The target is probable plastid-lipid-associated protein 11 (PAP11), a chloroplast protein from Arabidopsis thaliana. The site considered here spans helices, strands and loops, mixing aromatic and charged side chains.

Target sequence: CSIFANPAQRAKRKLLELISEEDRGLRTQKDPKKRDEIVNAIESMTVIGRSSITTDDSLSATWRLLWTTEKEQLFIIEKAGLFGTTAGDVLQVIDVNKRILNNVITFPPDGVFFVRSDIDIASPQRVNFRFNSAVLRGKNWELPLPPFGKGWFENVYMDGEIRVAKDIRGDYLIVDRAPYNWTESFV

The binder is an antibody Fv that begins without a reliably predicted pose on PAP11.

Starting sequences: VH: QVQLQESGPGLVKPSQTLSLTCTVSGYTFTSYYIHWVRQAPGQGLEWMGSINPSGGSTSYNQKFKDRLTISKDTSKNQVVLTMTNMDPVDTATYYCARDSGYDLWYYGMDVWGHGTLVTVSS VL: DIVMTQTPLSLPVTPGEPASISCRASQSVSSYLAWYQQKPGQAPRLLIYDASNRATGIPPRFSGSGYGTDFTLTINNIESEDAAYYFCQQYDNWPYTFGEGTKVEIK

Modelled complex:
């Protein structure tokens, strides 16, 4: 007998192919046809992930940005390129048991933009968050940034490799599990 | 100093396509989401959809998904609403409004245009 | 869609006195609720966001309260310029939805 890729694996492969050359979303900002293709592929993943629990312990990970529509992250990534530097990995570091989410944008060799948040599991797929603090840090300096807000996101699909989320504003986020753990080296 | 201004036809015949433009000034166009909200005469407000002008990402009220498109022109600081197959029940004042959010945060629509009345009639 | 129900739909008021408007959501919207004021012939004006936070430039006589499904806008010391329609709006789930409005008029 033969084994065929199931519909879920085909949908996941298509999504990952669609986002692979989009520069984490920077190219998609100017291409509504491509964005619509990606959003349609996300809706297929949402159907596949419907009724699954995406907020259990497996949500705790270092997640690495593959693609987003979120303007704030894309603006920060784009600005780095304009000043002759490059944003490195863009991360969400989640620990469900400690109820924290840290957003990290790295600027090698020494720069980091770091946002600390508290989280609360609102449903099997929804996470509420509240920003606590943000800092921009370089080699010998640190600049705390002001003030905080709150929102939610829903993980509409999650497996051992990727997570697909939609937030309160209708923005999308696609991340994979980083092959490393990021830890905050300051407190 | 922050201003949003709607422009477009005041009268549209049934089955025709409406195109409305929201022109913004007084702030950085790509920094804030733009929403479209309509209000039929003597009735309440109805959210139609929004656009993130930085990336062109849109969200639509499912009621309008098949006939509504929201787009942007960054060089002109404009957001465009296009709605096909207009019907007399679509007669309303159409507003564009700026989202006052910060990052993943929604603080309501803090700046509104003056609105433009669109009448759909033979 | 989350239905937002406002009561009363019409509220006659006397200047100097307090007034309250109720907004009920058909399911919990947590604290994701805003209030707007709309005067005749004008666009809406944001008063309150996140259920209880006043928007920039809004006088302290306006306050909001509530969580979950039941929310209240309170206007203390009504002034004649407060005659307007008032709308609540939830932003917990798509689509965003508004209440039907409450007409506040000077008695």
């Amino acid at each position: 007998c033969s084994i065929f890729a199931n519909p879920a694996q085909r949908a996941k492969r298509k999504l990952l192919e669609l986002i692979s050359e989009e520069d984490r979303g920077l190219r998609t900002q100017k291409d509504p046809k491509k964005r619509d293709e990606i959003v349609n592929a996300i809706e297929s993943m949402t159907v596949i992930g419907r009724s699954s629990i995406t907020t259990d312990d497996s949500l705790s990970a270092t997640w690495r940005l593959l693609w987003t529509t979120e303007k704030e992250q894309l603006f920060i990534i784009e600005k780095a390129g304009l000043f002759g530097t490059t944003a490195g990995d863009v991360l969400q570091v989640i620990d469900v048991n400690k109820r924290i989410l840290n957003n990290v944008i790295t600027f090698p060799p020494d720069g980091v933009f770091f946002v600390r948040s508290d989280i609360d599991i609102a449903s099997p797929q929804r996470v509420n968050f509240r920003f606590n603090s943000a800092v921009l840090r370089g080699k010998n300096w640190e600049l705390p940034l002001p003030p905080f807000g709150k929102g939610w996101f829903e993980n509409v699909y999650m497996d051992g490799e990727i997570r697909v989320a939609k937030d309160i504003r209708g923005d999308y986020l696609i991340v994979d599990r980083a092959p490393y753990n990021w830890t905050e080296s300051f407190v | 100093q922050v201003q949003l201004q709607e422009s477009g036809p005041g009268l549209v015949k049934p089955s025709q396509t409406l195109s409305l433009t929201c022109t913004v000034s007084g702030y950085t166009f790509t920094s804030y989401y733009i929403h479209w909200v309509r209000q039929a005469p003597g009735q309440g407000l109805e959210w139609m959809g929004s656009i993130n002008p930085s990336g062109g990402s849109t969200s639509y009220n499912q009621k309008f998904k098949d006939r509504l498109t929201i787009s942007k022109d960054t060089s002109k600081n404009q957001v465009v609403l296009t709605m096909t197959n207009m019907d007399p029940v679509d007669t309303a004042t159409y507003y564009c409004a700026r989202d006052s959010g910060y990052d993943l945060w929604y603080y309501g629509m803090d700046v509104w245009g003056h609105g433009t009345l669109v009448t759909v009639s033979s | 869609d989350i239905v937002m129900t406002q009561t009363p739909l019409s509220l006659p008021v006397t200047p100097g006195e307090p007034a309250s408007i109720s907004c009920r959501a058909s399911q919990s919207v947590s604290s994701y609720l805003a209030w707007y004021q709309q005067k005749p012939g004008q666009a809406p004006r944001l008063l309150i966001y996140d259920a209880s936070n006043r928007a920039t430039g809004i006088p302290p006589r306006f306050s909001g309260s509530g969580y979950g499904t039941d929310f209240t806008l309170t206007i203390n010391n009504i002034e004649s310029e407060d005659a307007a329609y008032y709308f609540c709006q939830q932003y917990d789930n798509w689509p965003y939805t508004f209440g039907e409005g409450t007409k506040v008029e000077i008695k």

All structures and outcomes here come from computation, not measurement. Binder residues are marked HC (heavy chain) or LC (light chain) and numbered sequentially along each chain; unmarked residues belong to the target. Each variant is built on and compared with the template, the best design so far.

## Variant 1

Q: True or false: compared with the template, HC D103R and HC W105F change predicted binding very little.

A: True. Reversing a charge and shrinking an aromatic ring in CDR-H3 leaves the antibody without a dependable pose. The starting design remains the template.

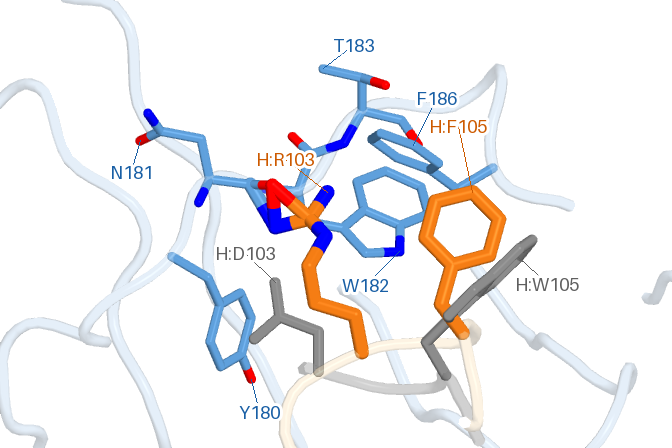
HC D103R and HC W105F near target Y180, W182 and F186, with the old binder laid onto the new pose, old side chains gray, new ones orange and target residues blue. These views use one predicted model apiece and draw its polar contacts as dashes; the discussion ignores those that don't recur across predictions.

## Variant 2

Q: Would HC S50W with HC W105F be considered affinity-maturing?

A: No, predicted affinity stays flat. A bulky ring in CDR-H2 and a smaller one in CDR-H3 still give no convincing placement, so the template stands.

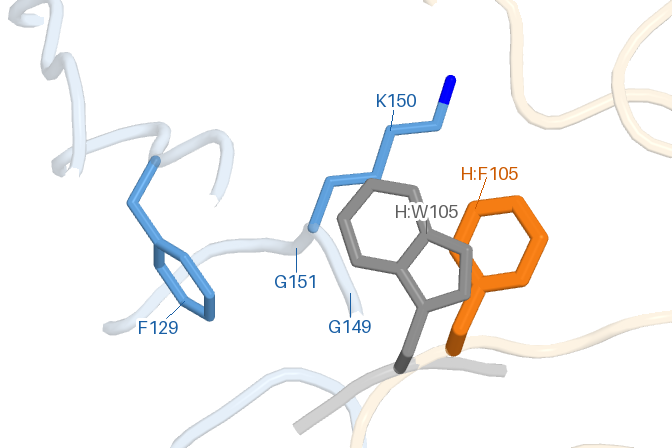
HC W105F with target F129, G149, K150 and G151.

## Variant 3

Q: What happens to binding when the antibody carries HC S57Y, HC D103W and HC W105F?

A: Predicted binding improves greatly, and a clear pose emerges. In CDR-H2, HC Y57 rests against R35, V39, W67 and T69. In CDR-H3, HC W103 meets E70, E72, Q73, I76, F113 and F148, while HC F105 nestles against F129, F131 and F148 through K150. Both CDR-H3 residues hydrogen-bond to R169 through their backbones.

The rings plausibly bury nonpolar surface, though no single replacement can take the credit. All three enter the template.

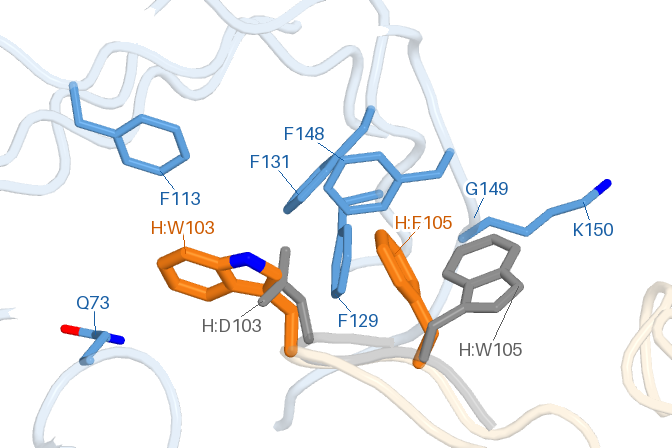
HC D103W and HC W105F among target Q73, F113, F129, F131 and F148.

## Variant 4

Q: True or false: HC Y102H and LC S30D make little difference to predicted binding.

A: False; modelled binding deteriorates sharply. In the template, HC Y102 in CDR-H3 lies against E72 and F148, while LC S30 in CDR-L1 has no lasting contact. The variant has no trustworthy pose, so its contacts cannot reveal which replacement is responsible. It is set aside.

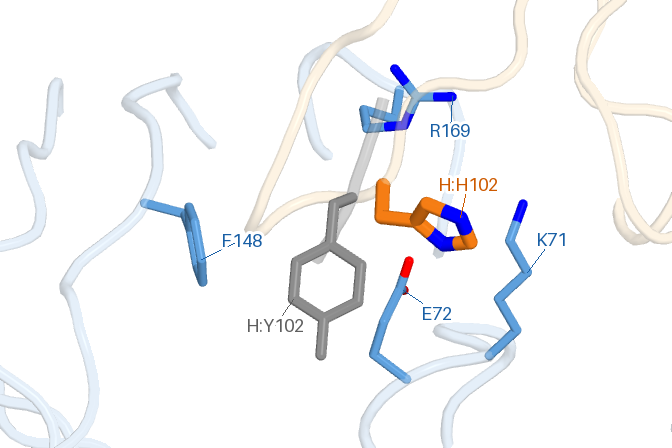
HC Y102H with target K71, E72, F148 and R169.

## Variant 5

Q: Would HC S100E, LC S31D and LC D92N together mature affinity?

A: No, they severely erode predicted affinity, and the pose becomes uncertain. In the template, LC S31 in CDR-L1 hydrogen-bonds to K150, and LC D92 in CDR-L3 forms a salt bridge with R126. HC S100 has no stable target contact, but a larger, charged residue there might disturb CDR-H3. The template is unchanged.

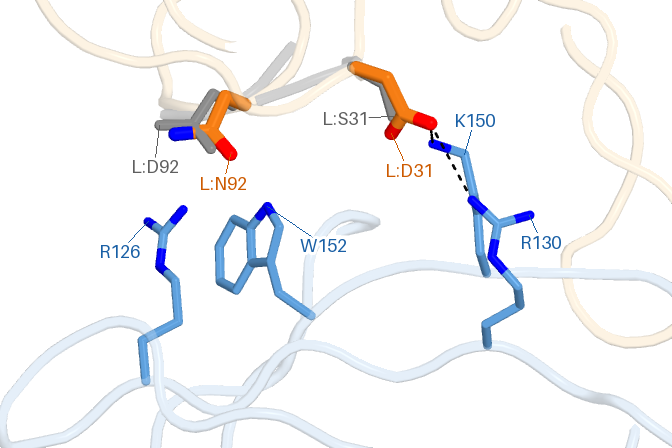
LC S31D and LC D92N with target R126, R130, K150 and W152.

## Variant 6

Q: What happens to binding with HC Y102S, HC L104F and LC S31D?

A: Binding is predicted to improve slightly. LC D31 turns the hydrogen bond with K150 into a salt bridge. In CDR-H3, HC F104 contacts E70, F129 and F131, where leucine met F129 and D167. HC S102 gives up tyrosine's packing and only grazes E72 and R169. The charge pairing and aromatic contact may outweigh that loss. All three are carried forward.

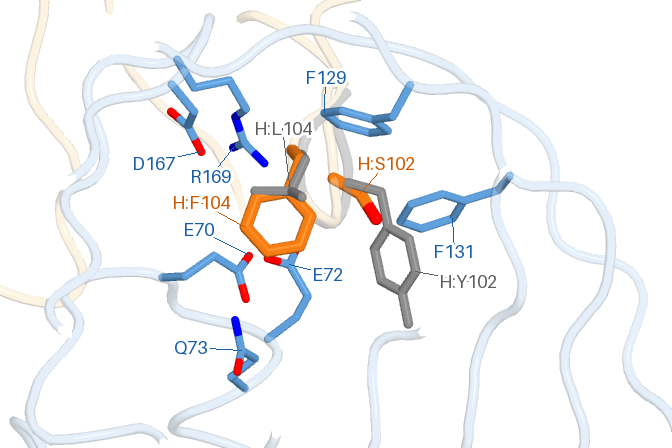
HC Y102S and HC L104F with target E70, E72, F129, F131 and R169.

## Variant 7

Q: True or false: LC Y32W, LC D50E and LC W94Q leave predicted binding much the same.

A: True. LC W32 in CDR-L1 keeps tyrosine's packing but loses its hydrogen bond to the G151 backbone. LC E50 in CDR-L2 leans on K150 as aspartate did. In CDR-L3, LC Q94 surrenders tryptophan's packing against W152, R169 and G170. Shifted HC F104 contacts, including a backbone hydrogen bond with K150, may compensate. The template stands.

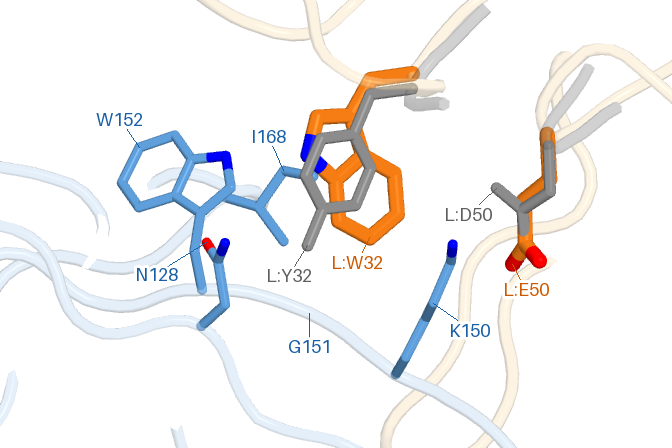
LC Y32W and LC D50E with target K150, G151, W152 and I168.

## Variant 8

Q: Would LC D31S with LC D92I count as affinity maturation?

A: No, the pair erodes predicted affinity. LC S31 holds K150 by a hydrogen bond instead of a salt bridge. LC I92 keeps the backbone bond to W152 but loses both the salt bridge and backbone bond to R126. These basic residues seem to prefer acidic or polar partners, and a new bond from LC N93 to R126 apparently falls short. Neither replacement is kept.

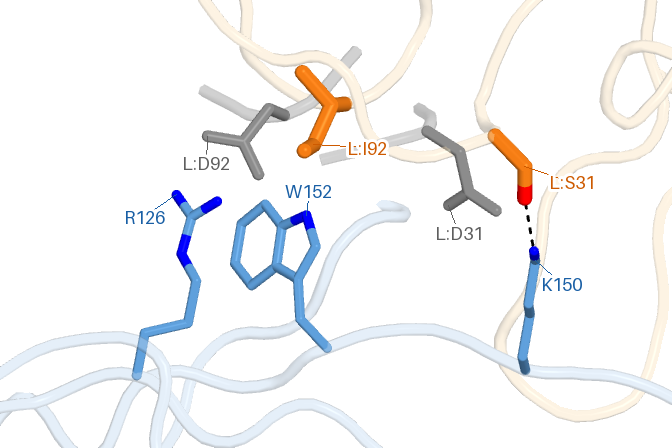
LC D31S and LC D92I with target R126, K150 and W152.

## Variant 9

Q: How does binding respond to HC W103Y, LC S30D and LC D92N?

A: It is expected to improve slightly. LC D30 gains a hydrogen bond to N128, and LC N92 trades the R126 salt bridge for a hydrogen bond. HC Y103 keeps its hold on E72 but loses Q73, I76 and F113, while HC F104 picks up Q73. The added polar contact may offset the smaller ring. All three join the template.

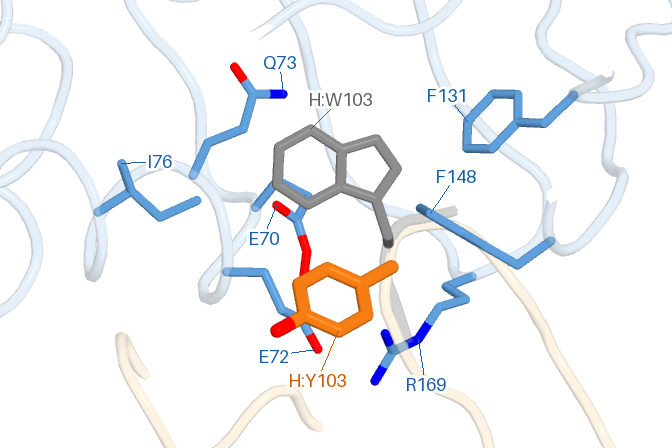
HC W103Y with target E72, Q73, I76 and F148.

## Variant 10

Q: True or false: HC S102D, HC Y103W and HC F104L hardly alter predicted binding.

A: True. HC D102, like serine, only brushes E72 and R169. HC W103 adds contact with I76 and F148, while HC L104 meets F131 in place of E70, Q73 and F129. Gains and losses in packing may cancel, and the template stays.

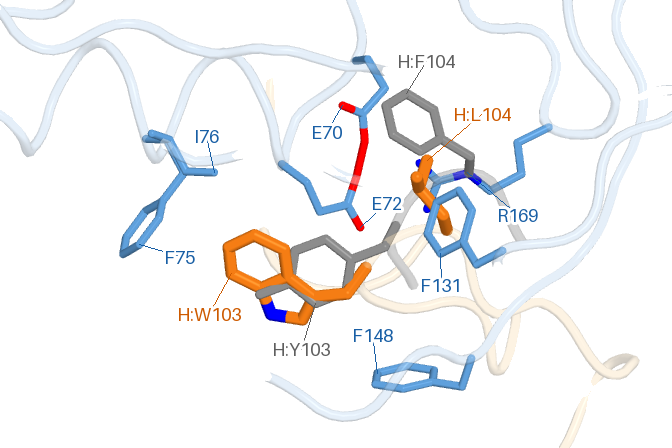
HC Y103W and HC F104L with target E72, I76, F131 and F148.

## Variant 11

Q: Would HC S59N, HC S102D and HC F104L be affinity-maturing?

A: No, computed affinity stays flat. In CDR-H2, HC N59 hydrogen-bonds to K166, which serine scarcely reached. HC L104 retains E70 and F129 and exchanges Q73 for F131. HC D102 sits near the like-charged E72, and repulsion may offset the new bond. The template is retained.

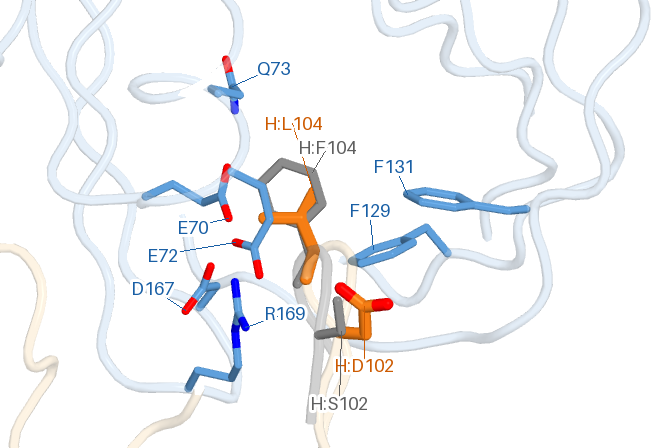
HC S102D and HC F104L with target E70, E72, F129 and F131.

## Variant 12

Q: What happens to binding with HC S102H, HC F104L and HC Y107S?

A: Predicted binding deteriorates slightly. HC H102 gains contact with F148, HC L104 again exchanges Q73 for F131, and HC S107 in CDR-H3 loses tyrosine's faint contact with G149. These changes do not clearly explain the decline. None is adopted.

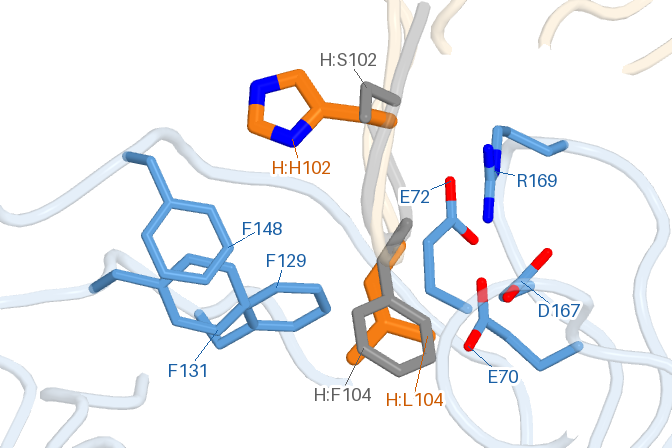
HC S102H and HC F104L with target E70, F129, F131 and F148.

## Variant 13

Q: True or false: HC S59N, HC S102D and LC Y32W change predicted binding very little.

A: False; modelled binding improves. HC N59 again bonds to K166, while HC D102 only skims E72 and R169. LC W32 loses the G151 hydrogen bond but covers K150 as well as G151, W152 and I168, and LC W94 gains I168. Broader aromatic packing and the K166 bond plausibly contribute, though neither is tested alone. All three replacements are carried forward.

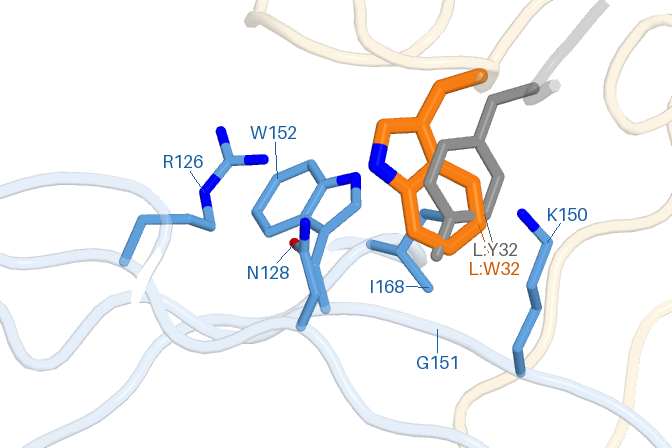
LC Y32W with target K150, G151, W152 and I168.

## Variant 14

Q: Would LC D50W be considered an affinity-maturing replacement?

A: No, predicted affinity stays level. Tryptophan extends the contact from K150 to F148 and G149. However, HC F104 leaves E70, Q73 and F129 for P147 and F148, suggesting that packing is merely redistributed. The template keeps its aspartate.

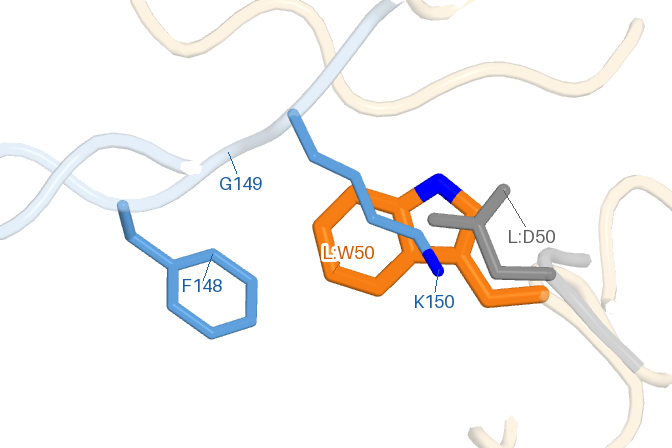
LC D50W with target F148, G149 and K150.

## Variant 15

Q: What happens to binding when the antibody carries HC F105L and HC Y107V?

A: Binding is expected to stay level. HC L105 keeps F129 and F131 but loses F148 through K150. HC V107 settles against I168, whereas tyrosine only grazed F148 and G149. One nonpolar contact may substitute for another, and the template stands.

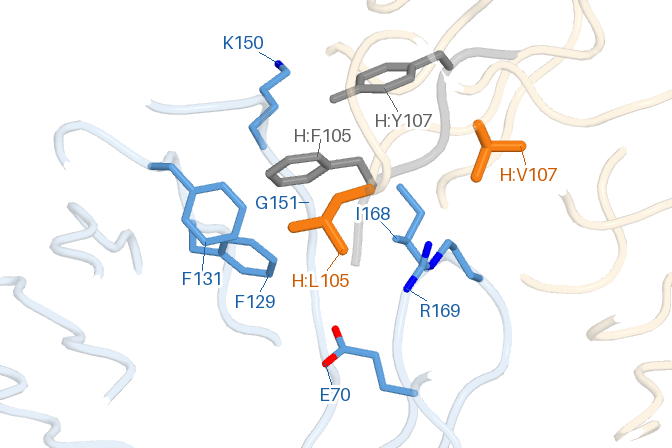
HC F105L and HC Y107V with target F129, F131, K150 and I168.

## What the predictions favor

Variant 13 is the best design overall, with a confidently modelled interface and far better predicted binding than the start. It carries HC S57Y, HC S59N, HC Y102D, HC D103Y, HC L104F, HC W105F, LC S30D, LC S31D, LC Y32W and LC D92N.

Final sequences: VH: QVQLQESGPGLVKPSQTLSLTCTVSGYTFTSYYIHWVRQAPGQGLEWMGSINPSGGYTNYNQKFKDRLTISKDTSKNQVVLTMTNMDPVDTATYYCARDSGDYFFYYGMDVWGHGTLVTVSS VL: DIVMTQTPLSLPVTPGEPASISCRASQSVDDWLAWYQQKPGQAPRLLIYDASNRATGIPPRFSGSGYGTDFTLTINNIESEDAAYYFCQQYNNWPYTFGEGTKVEIK

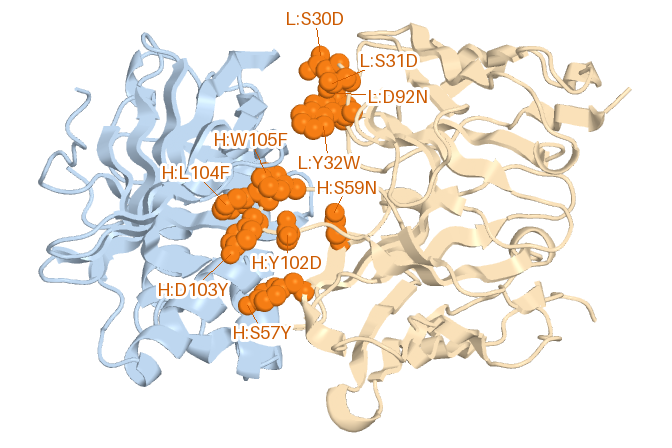
The whole final complex, with the target pale blue, the binder pale orange and side chains that differ from the start as orange spheres.

The predictions favor an aromatic and nonpolar core: tyrosine at HC 57 against W67 and its neighbors, tyrosine or tryptophan at HC 103 beside E72, and phenylalanines at HC 104 and HC 105 around F129 and F131. Leucine is tolerated at either of those last two positions in some combinations. Aromatic rings at LC 32 and LC 94 cover W152 and I168.

Around that core, they favor polar partners: HC N59 for K166, LC D30 for N128, LC D31 for K150, and asparagine or aspartate at LC 92 for R126. Since most replacements come in groups, these preferences are inferences.

Extra bulk at LC 50 brings no predicted gain. The changes to avoid are LC D31S combined with LC D92I, histidine at HC 102, which appears only in poorer variants, and probably HC S100E, whose companion replacements both appear in improved designs.